User: The target is a bacterial sulfurtransferase of the TusA family, and the binder is a nanobody.

Target sequence: MADDNTFDLTGLKCPMPIVKLNKIMKTLAANDECTVTSDDPAFKPDVEAWCNKTGHALLHCIDDGGKIVAMIRKQD

Starting nanobody: EVQLVESGGGTVQPGGSLRLSCEVSGTTSNIISMGWDRQAPGKQRELVATIDSGGGIAYADSVKGRFAISRDKDKNTVYLEMNNLKPEDTAVYYCDVDEATGDPYYADTSWGQGTQVTVSS

In silico complex, binder last:
Amino acid sequence: MADDNTFDLTGLKCPMPIVKLNKIMKTLAANDECTVTSDDPAFKPDVEAWCNKTGHALLHCIDDGGKIVAMIRKQD
Amino acid sequence: EVQLVESGGGTVQPGGSLRLSCEVSGTTSNIISMGWDRQAPGKQRELVATIDSGGGIAYADSVKGRFAISRDKDKNTVYLEMNNLKPEDTAVYYCDVDEATGDPYYADTSWGQGTQVTVSS
């Protein structure tokens, strides 16, 4: 079954996918996971940098034919 | 500071439609996006739909093709047209706005008090 914390952010351009990811994180508890999809080519490097800066775990980040699917776990 | 007033919630049968409205007032010049979130009983709040100031739109997968977000720039009002409603859409729906800060990746988010949507036979 699909996870409750899955979001399609395709259509949004830099920096809006990361802005929305920050907003999603505010709704999560520690160790909750979310999955987001973007079609902005900047999203993969941006989400990698953002997770590195914030300390949230980037569990997966895969570019599948121009759609970037990232799975993130919220850290404390 | 902004104030958000949601309206349009109610009870409908499966397959029905509702239109939610959110009127935003106060200091609105820094708004970079508007949207709708929902929280079902026992669940965490989730992003449903968002529209940014440049017209970019995104939806949660669970509502794509059934819900449509739009805005009226003159009134700072955002709408959510909800079609083909299902019992799993039952939740409190919150309007949100994001305001620009000095950080390009961070916005100040405000939420309304919420409006109840119930889909039951």
């Amino acid at each position: 079954m699909a996870d409750d914390n899955t979001f399609d952010l395709t259509g949004l351009k830099c920096p809006m996918p990361i802005v929305k990811l920050n907003k999603i994180m505010k709704t999560l508890a520690a160790n909750d996971e979310c999955t987001v999809t973007s079609d902005d080519p900047a999203f993969k490097p941006d989400v990698e940098a953002w997770c590195n800066k914030t300390g949230h775990a980037l569990l997966h980040c895969i570019d599948d034919g121009g759609k970037i699917v990232a799975m993130i776990r919220k850290q404390d | 500071e902004v104030q958000l007033v949601e309206s349009g919630g109610g009870t409908v049968q499966p397959g029905g439609s509702l239109r939610l409205s959110c009127e935003v007032s106060g200091t609105t010049s820094n708004i970079i996006s508007m949207g709708w979130d929902r929280q079902a009983p026992g669940k965490q709040r989730e992003l449903v739909a968002t529209i940014d100031s440049g017209g970019g739109i995104a939806y949660a997968d669970s509502v794509k093709g059934r819900f449509a977000i739009s805005r009226d720039k003159d009134k700072n009002t955002v709408y959510l047209e909800m079609n083909n409603l299902k019992p799993e859409d039952t939740a409190v729906y919150y309007c949100d706005v994001d305001e620009a800060t000095g950080d390009p990746y961070y916005a100040d988010t405000s939420w309304g008090q919420g409006t109840q949507v119930t889909v039951s036979s």

Where do they meet?

Model: The modeled site covers a helical surface of the target, including M16, K20 and K23, and a strand carrying F7 and D8. Every structure and binding outcome here is a computed prediction, not a measurement. Numbering is sequential along each chain and follows no antibody scheme.

User: What happens with the nanobody mutations G to D at position 54 and Y to D at position 106?

Model: G54 in CDR2 has no steady partner, and Y106 in CDR3 grazes target V19 and N22. The design ranks higher than the start, and both mutations stay. D106 hydrogen-bonds to target N22 and forms a salt bridge with K26. D54 makes no lasting contact, so D106 is the likelier contributor, though neither is tested alone.

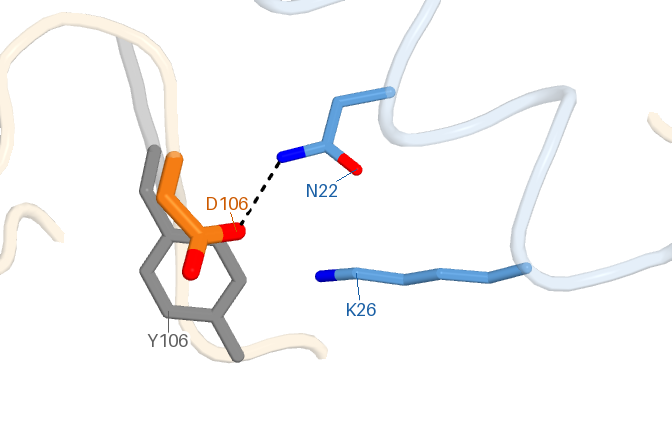
Y to D at position 106 near target N22 and K26, with the old side chain gray, the new one orange and target residues blue. The close-ups each come from a single predicted structure, whose polar contacts are dashed; a bond that most other predictions lack is treated as absent in the text.

User: And S to N at position 33, Y to D at position 59 and Y to H at position 105?

Model: S33 in CDR1 hydrogen-bonds to target K20, and Y59 in CDR2 pairs backbones with target D8. Y105 in CDR3 rests against target P15, I18 and W50 and hydrogen-bonds to N22 and D46. The design ranks lower than the best design so far. Its placement is uncertain, so contacts cannot explain why.

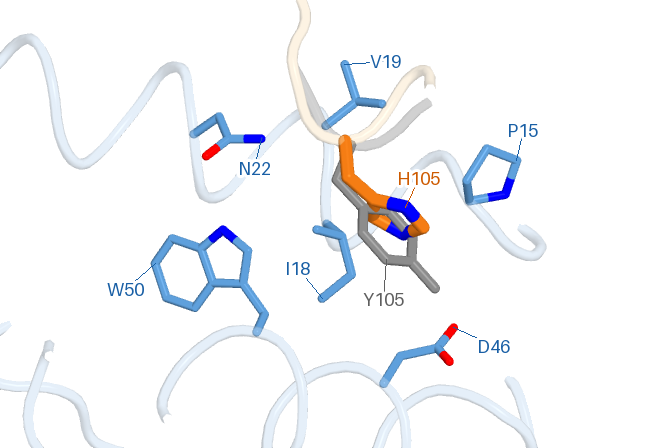
Y to H at position 105, with target P15, I18 and W50.

User: What about S to P at position 33 alone?

Model: Replacing this partner of target K20 is predicted to be very damaging. No reliable arrangement emerges, but proline removes the hydroxyl and may distort the loop.

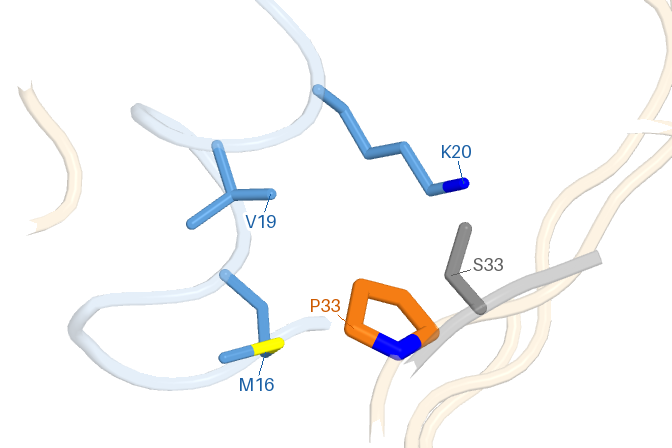
S to P at position 33, with target M16, V19 and K20.

User: How about S to W at position 33, T to V at position 50 and G to L at position 56?

Model: S33 and CDR2's T50 both hydrogen-bond to target K20, while G56, also in CDR2, brushes target L12. The combination is expected to reduce affinity sharply. The geometry is unreliable, though lost hydroxyls and added bulk are plausible causes.

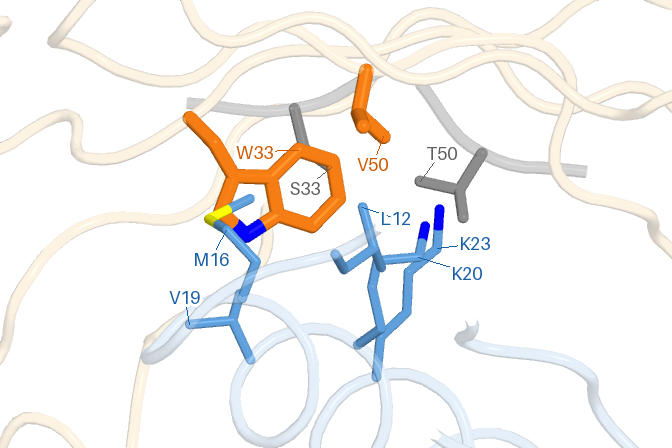
S to W at position 33 and T to V at position 50, around target K20.

User: And G to Q at position 56, D to H at position 98 and D to E at position 103?

Model: G56 skims target L12, while D98 and D103 in CDR3 form salt bridges with target K23 and K53, respectively. This design ranks far lower. Losing the charge at 98 may matter, but there is no trustworthy structure to check.

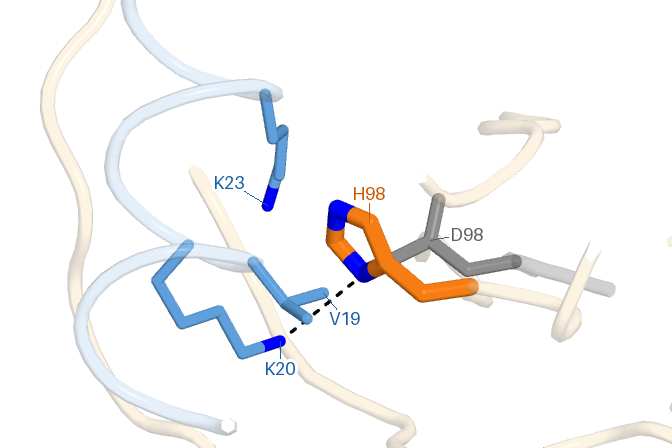
D to H at position 98, with target K20 and K23.

User: What does D to V at position 52 do?

Model: D52 in CDR2 lies against target M16. The mutation is predicted to stabilize the complex and is kept. Valine retains the contact and probably suits the greasy methionine better than a carboxylate does. Binder I32 also settles against M16.

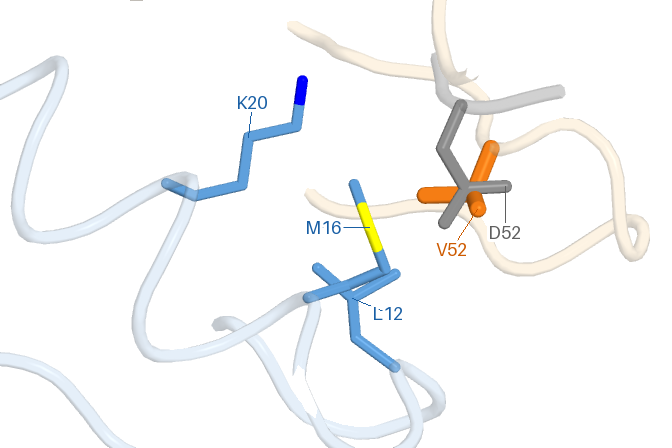
D to V at position 52, with target L12, M16 and K20.

User: And T to D at position 50?

Model: T50 touches and hydrogen-bonds to target K20. Aspartate is expected to enhance affinity and is carried forward. It forms salt bridges with target K20 and K23, apparently outweighing contacts lost at target T27 and L9.

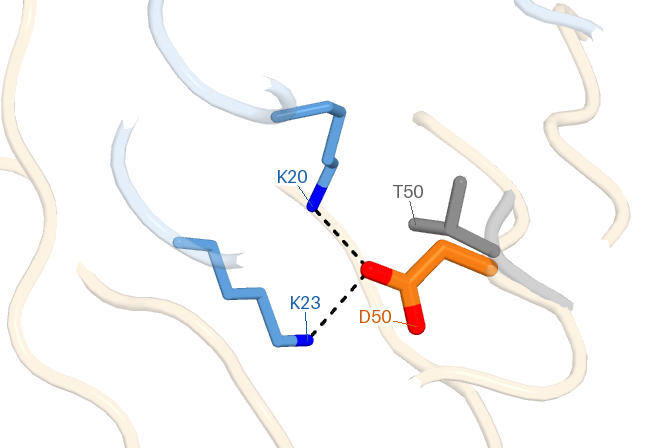
T to D at position 50, with target K20 and K23.

User: What about I to T at position 57, E to K at position 99 and G to S at position 102?

Model: I57 in CDR2 grazes target D8, T10 and L12, and the two CDR3 residues have no steady partners. The set is predicted to be advantageous, so all three stay. T57 still only skims the target, and K99 and S102 remain unengaged, leaving the gain unexplained.

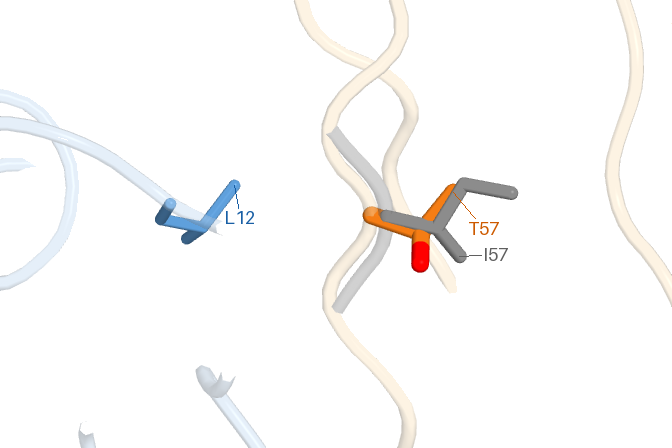
I to T at position 57, with target L12.

User: How do V to N at position 52 and Y to R at position 105 fare?

Model: V52 sits against target L12 and M16, and Y105 against target P15 and I18. The pair is predicted to diminish binding greatly. N52 gains a hydrogen bond to target K20 and R105 a salt bridge with target D46, but their packing against L12 and P15 goes. The polar links seem a poor trade for nonpolar fit.

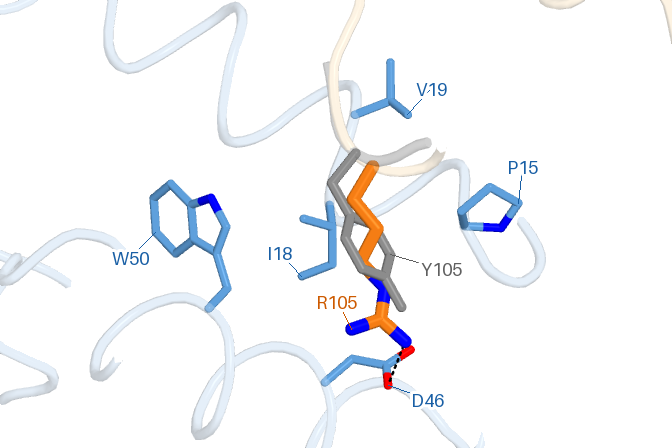
Y to R at position 105, with target P15, I18 and D46.

User: And D to R at position 54 with D to Y at position 106?

Model: D54 brushes target K13, while D106 engages target N22 and K26. The design ranks lower. R54 hydrogen-bonds to the backbone of target C14, and Y106 merely leans on N22. Losing the K26 salt bridge is a likely cause, though arginine near a lysine-rich surface could contribute.

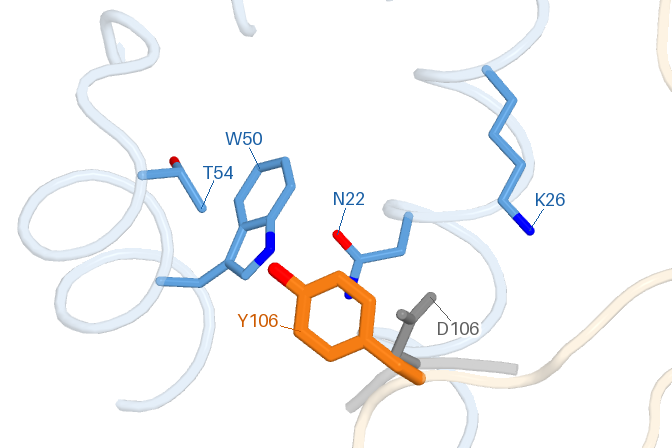
D to Y at position 106, with target N22 and K26.

User: What about I to L at position 32?

Model: I32 in CDR1 rests on target M16. Leucine is predicted to be tolerated, ranking about level, and I32 stays. L32 makes only glancing contact with M16, suggesting that close packing here adds little.

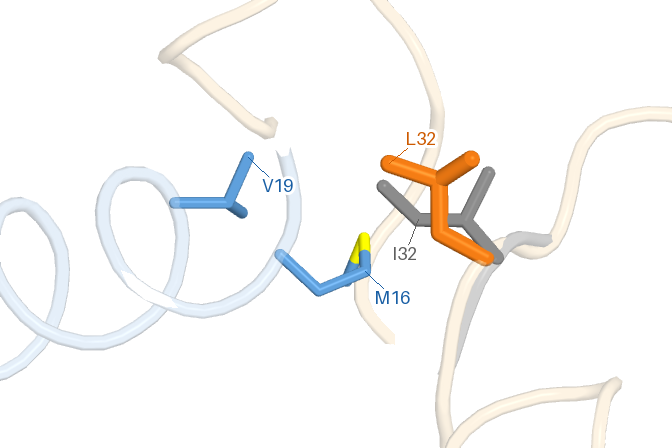
I to L at position 32, with target M16 and V19.

User: And D to L at position 50?

Model: D50 bridges target K20 and K23. Leucine is predicted to destabilize the complex severely. It contacts target F7, L12 and K20, but both salt bridges vanish, and binder D61 loses contacts with the target strand. Charge pairing appears to matter more here than nonpolar surface.

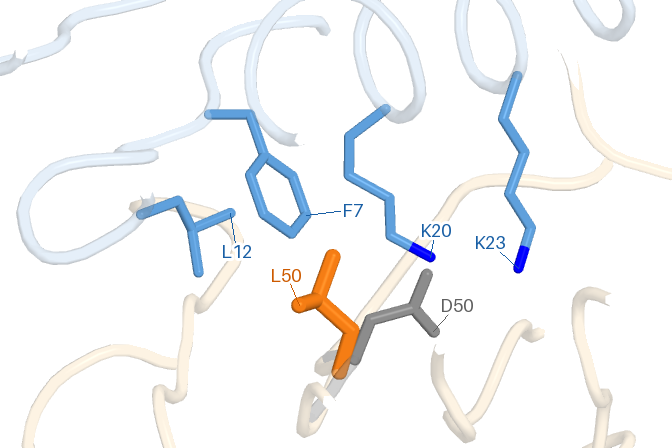
D to L at position 50, with target F7, L12, K20 and K23.

User: How does I to W at position 32 compare?

Model: I32 touches target M16, and with tryptophan the design ranks lower. W32 reaches both M16 and V19 on the target, so the contacts do not explain the drop. The large ring may fit awkwardly.

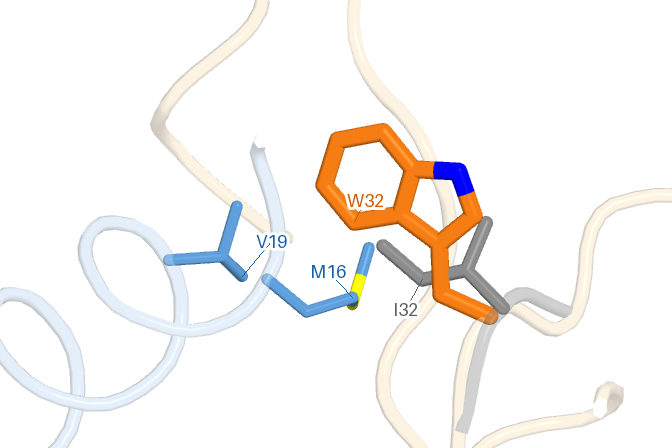
I to W at position 32, with target M16 and V19.

User: What about D to T at position 50 with T to I at position 57?

Model: D50 pairs with target K20 and K23, while T57 lightly touches the stretch around target T10. Restoring the starting residues is expected to reduce affinity substantially. T50 hydrogen-bonds to K20 but forms no salt bridges, and I57 stays peripheral. The single mutations at 50 suggest that the lost charge is the main cause.

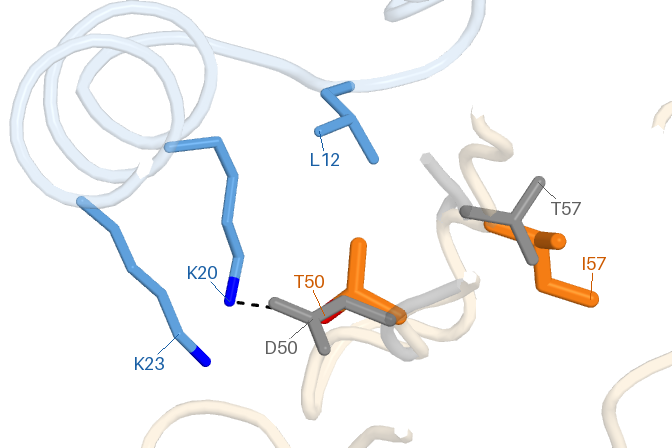
D to T at position 50 and T to I at position 57, with target L12, K20 and K23.

User: And S to Y at position 33 with Y to H at position 105?

Model: S33 hydrogen-bonds to target K20, and Y105 covers target P15 and I18. This design falls far lower in rank. Its docking is uncertain, so crowding at 33 and poorer packing at 105 are only possibilities.

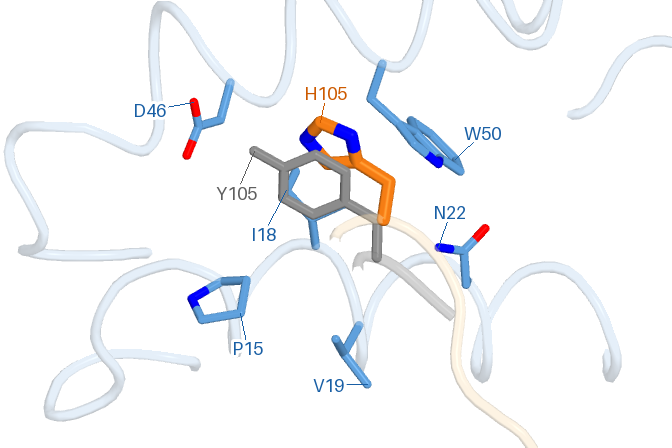
Y to H at position 105, with target P15, I18 and N22.

User: What of V to L at position 52 and Y to I at position 105?

Model: V52 contacts target L12 and M16, while Y105 meets target P15 and I18 and has a backbone hydrogen bond with N22. The pair is predicted to be highly damaging. L52 adds contact with target K20, and I105 touches target I18 and W50 but loses P15 and N22. Those losses may be responsible, though leucine's extra bulk cannot be excluded.

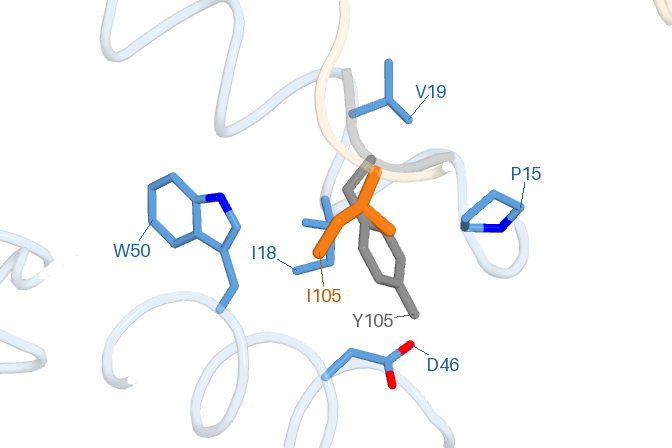
Y to I at position 105, with target P15, I18 and W50.

User: And D to E at both positions 50 and 96?

Model: D50 pairs with target K20 and K23, and D96 in CDR3 with K23. The mutations are predicted to diminish binding. The salt bridges all persist, so contacts offer no clear reason. Longer, more flexible side chains may be costlier to hold in place.

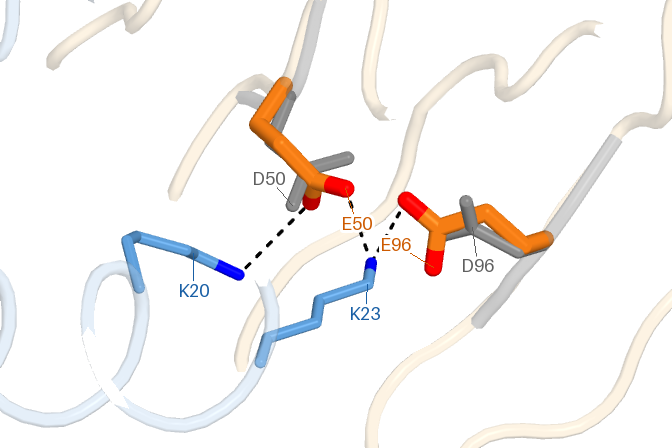
D to E at positions 50 and 96, with target K20 and K23.

User: What about D to W at position 98 and Y to F at position 105?

Model: D98 forms salt bridges with target K20 and K23, and Y105 lies on target P15 and I18. The design ranks much lower and yields no dependable structure. Swapping an acid for a bulky ring is the more drastic change, but the effects cannot be separated.

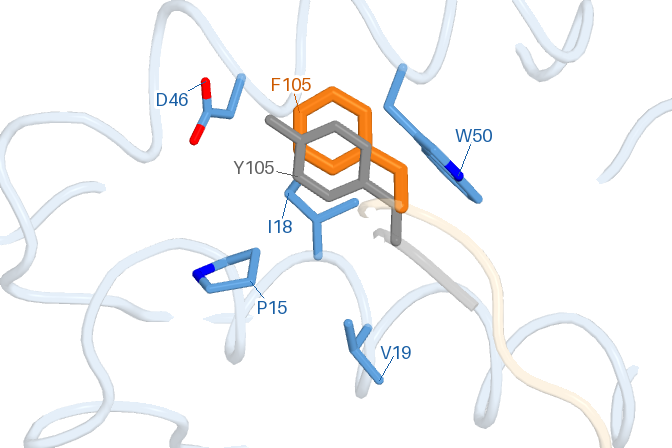
Y to F at position 105, with target P15, I18 and D46.

User: Which design is best overall?

Model: The one carrying D50, V52, D54, T57, K99, S102 and D106 ranks far higher than the start and has a confidently modeled interface.

Its sequence: EVQLVESGGGTVQPGGSLRLSCEVSGTTSNIISMGWDRQAPGKQRELVADIVSDGGTAYADSVKGRFAISRDKDKNTVYLEMNNLKPEDTAVYYCDVDKATSDPYDADTSWGQGTQVTVSS

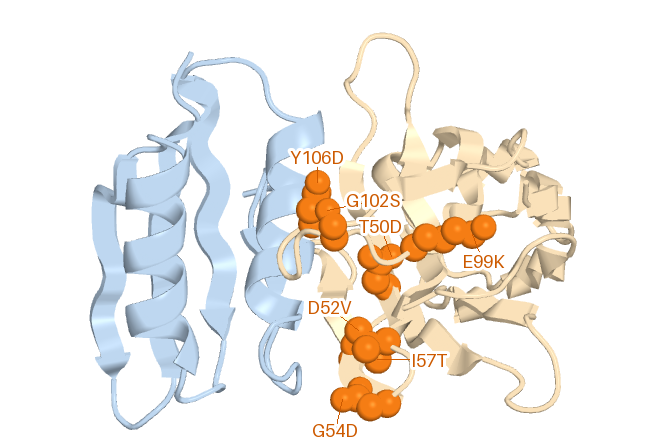
The whole complex, with the target pale blue, the binder pale orange and side chains that differ from the start as orange spheres.

User: What does this target want from a binder?

Model: The predictions favor short acidic side chains facing its lysines. Binder D50 and D98 meet target K20 and K23, D96 meets K23, D106 meets K26, and D103 meets K53. Of these, only D50 is supported by single mutations.

They also favor compact, nonpolar V52 against target L12 and M16, isoleucine or leucine at 32, small S33 beside target K20, and Y105 over target P15 and I18, although 105 never changes alone. Binder L47, Y59, A60, D61 and K64 hold the target strand around F7 and D8.

The predictions argue against removing or lengthening the central acids, placing proline or bulk at 33, and putting tryptophan at 32. Extra contacts seem to count for less than matching charge and size.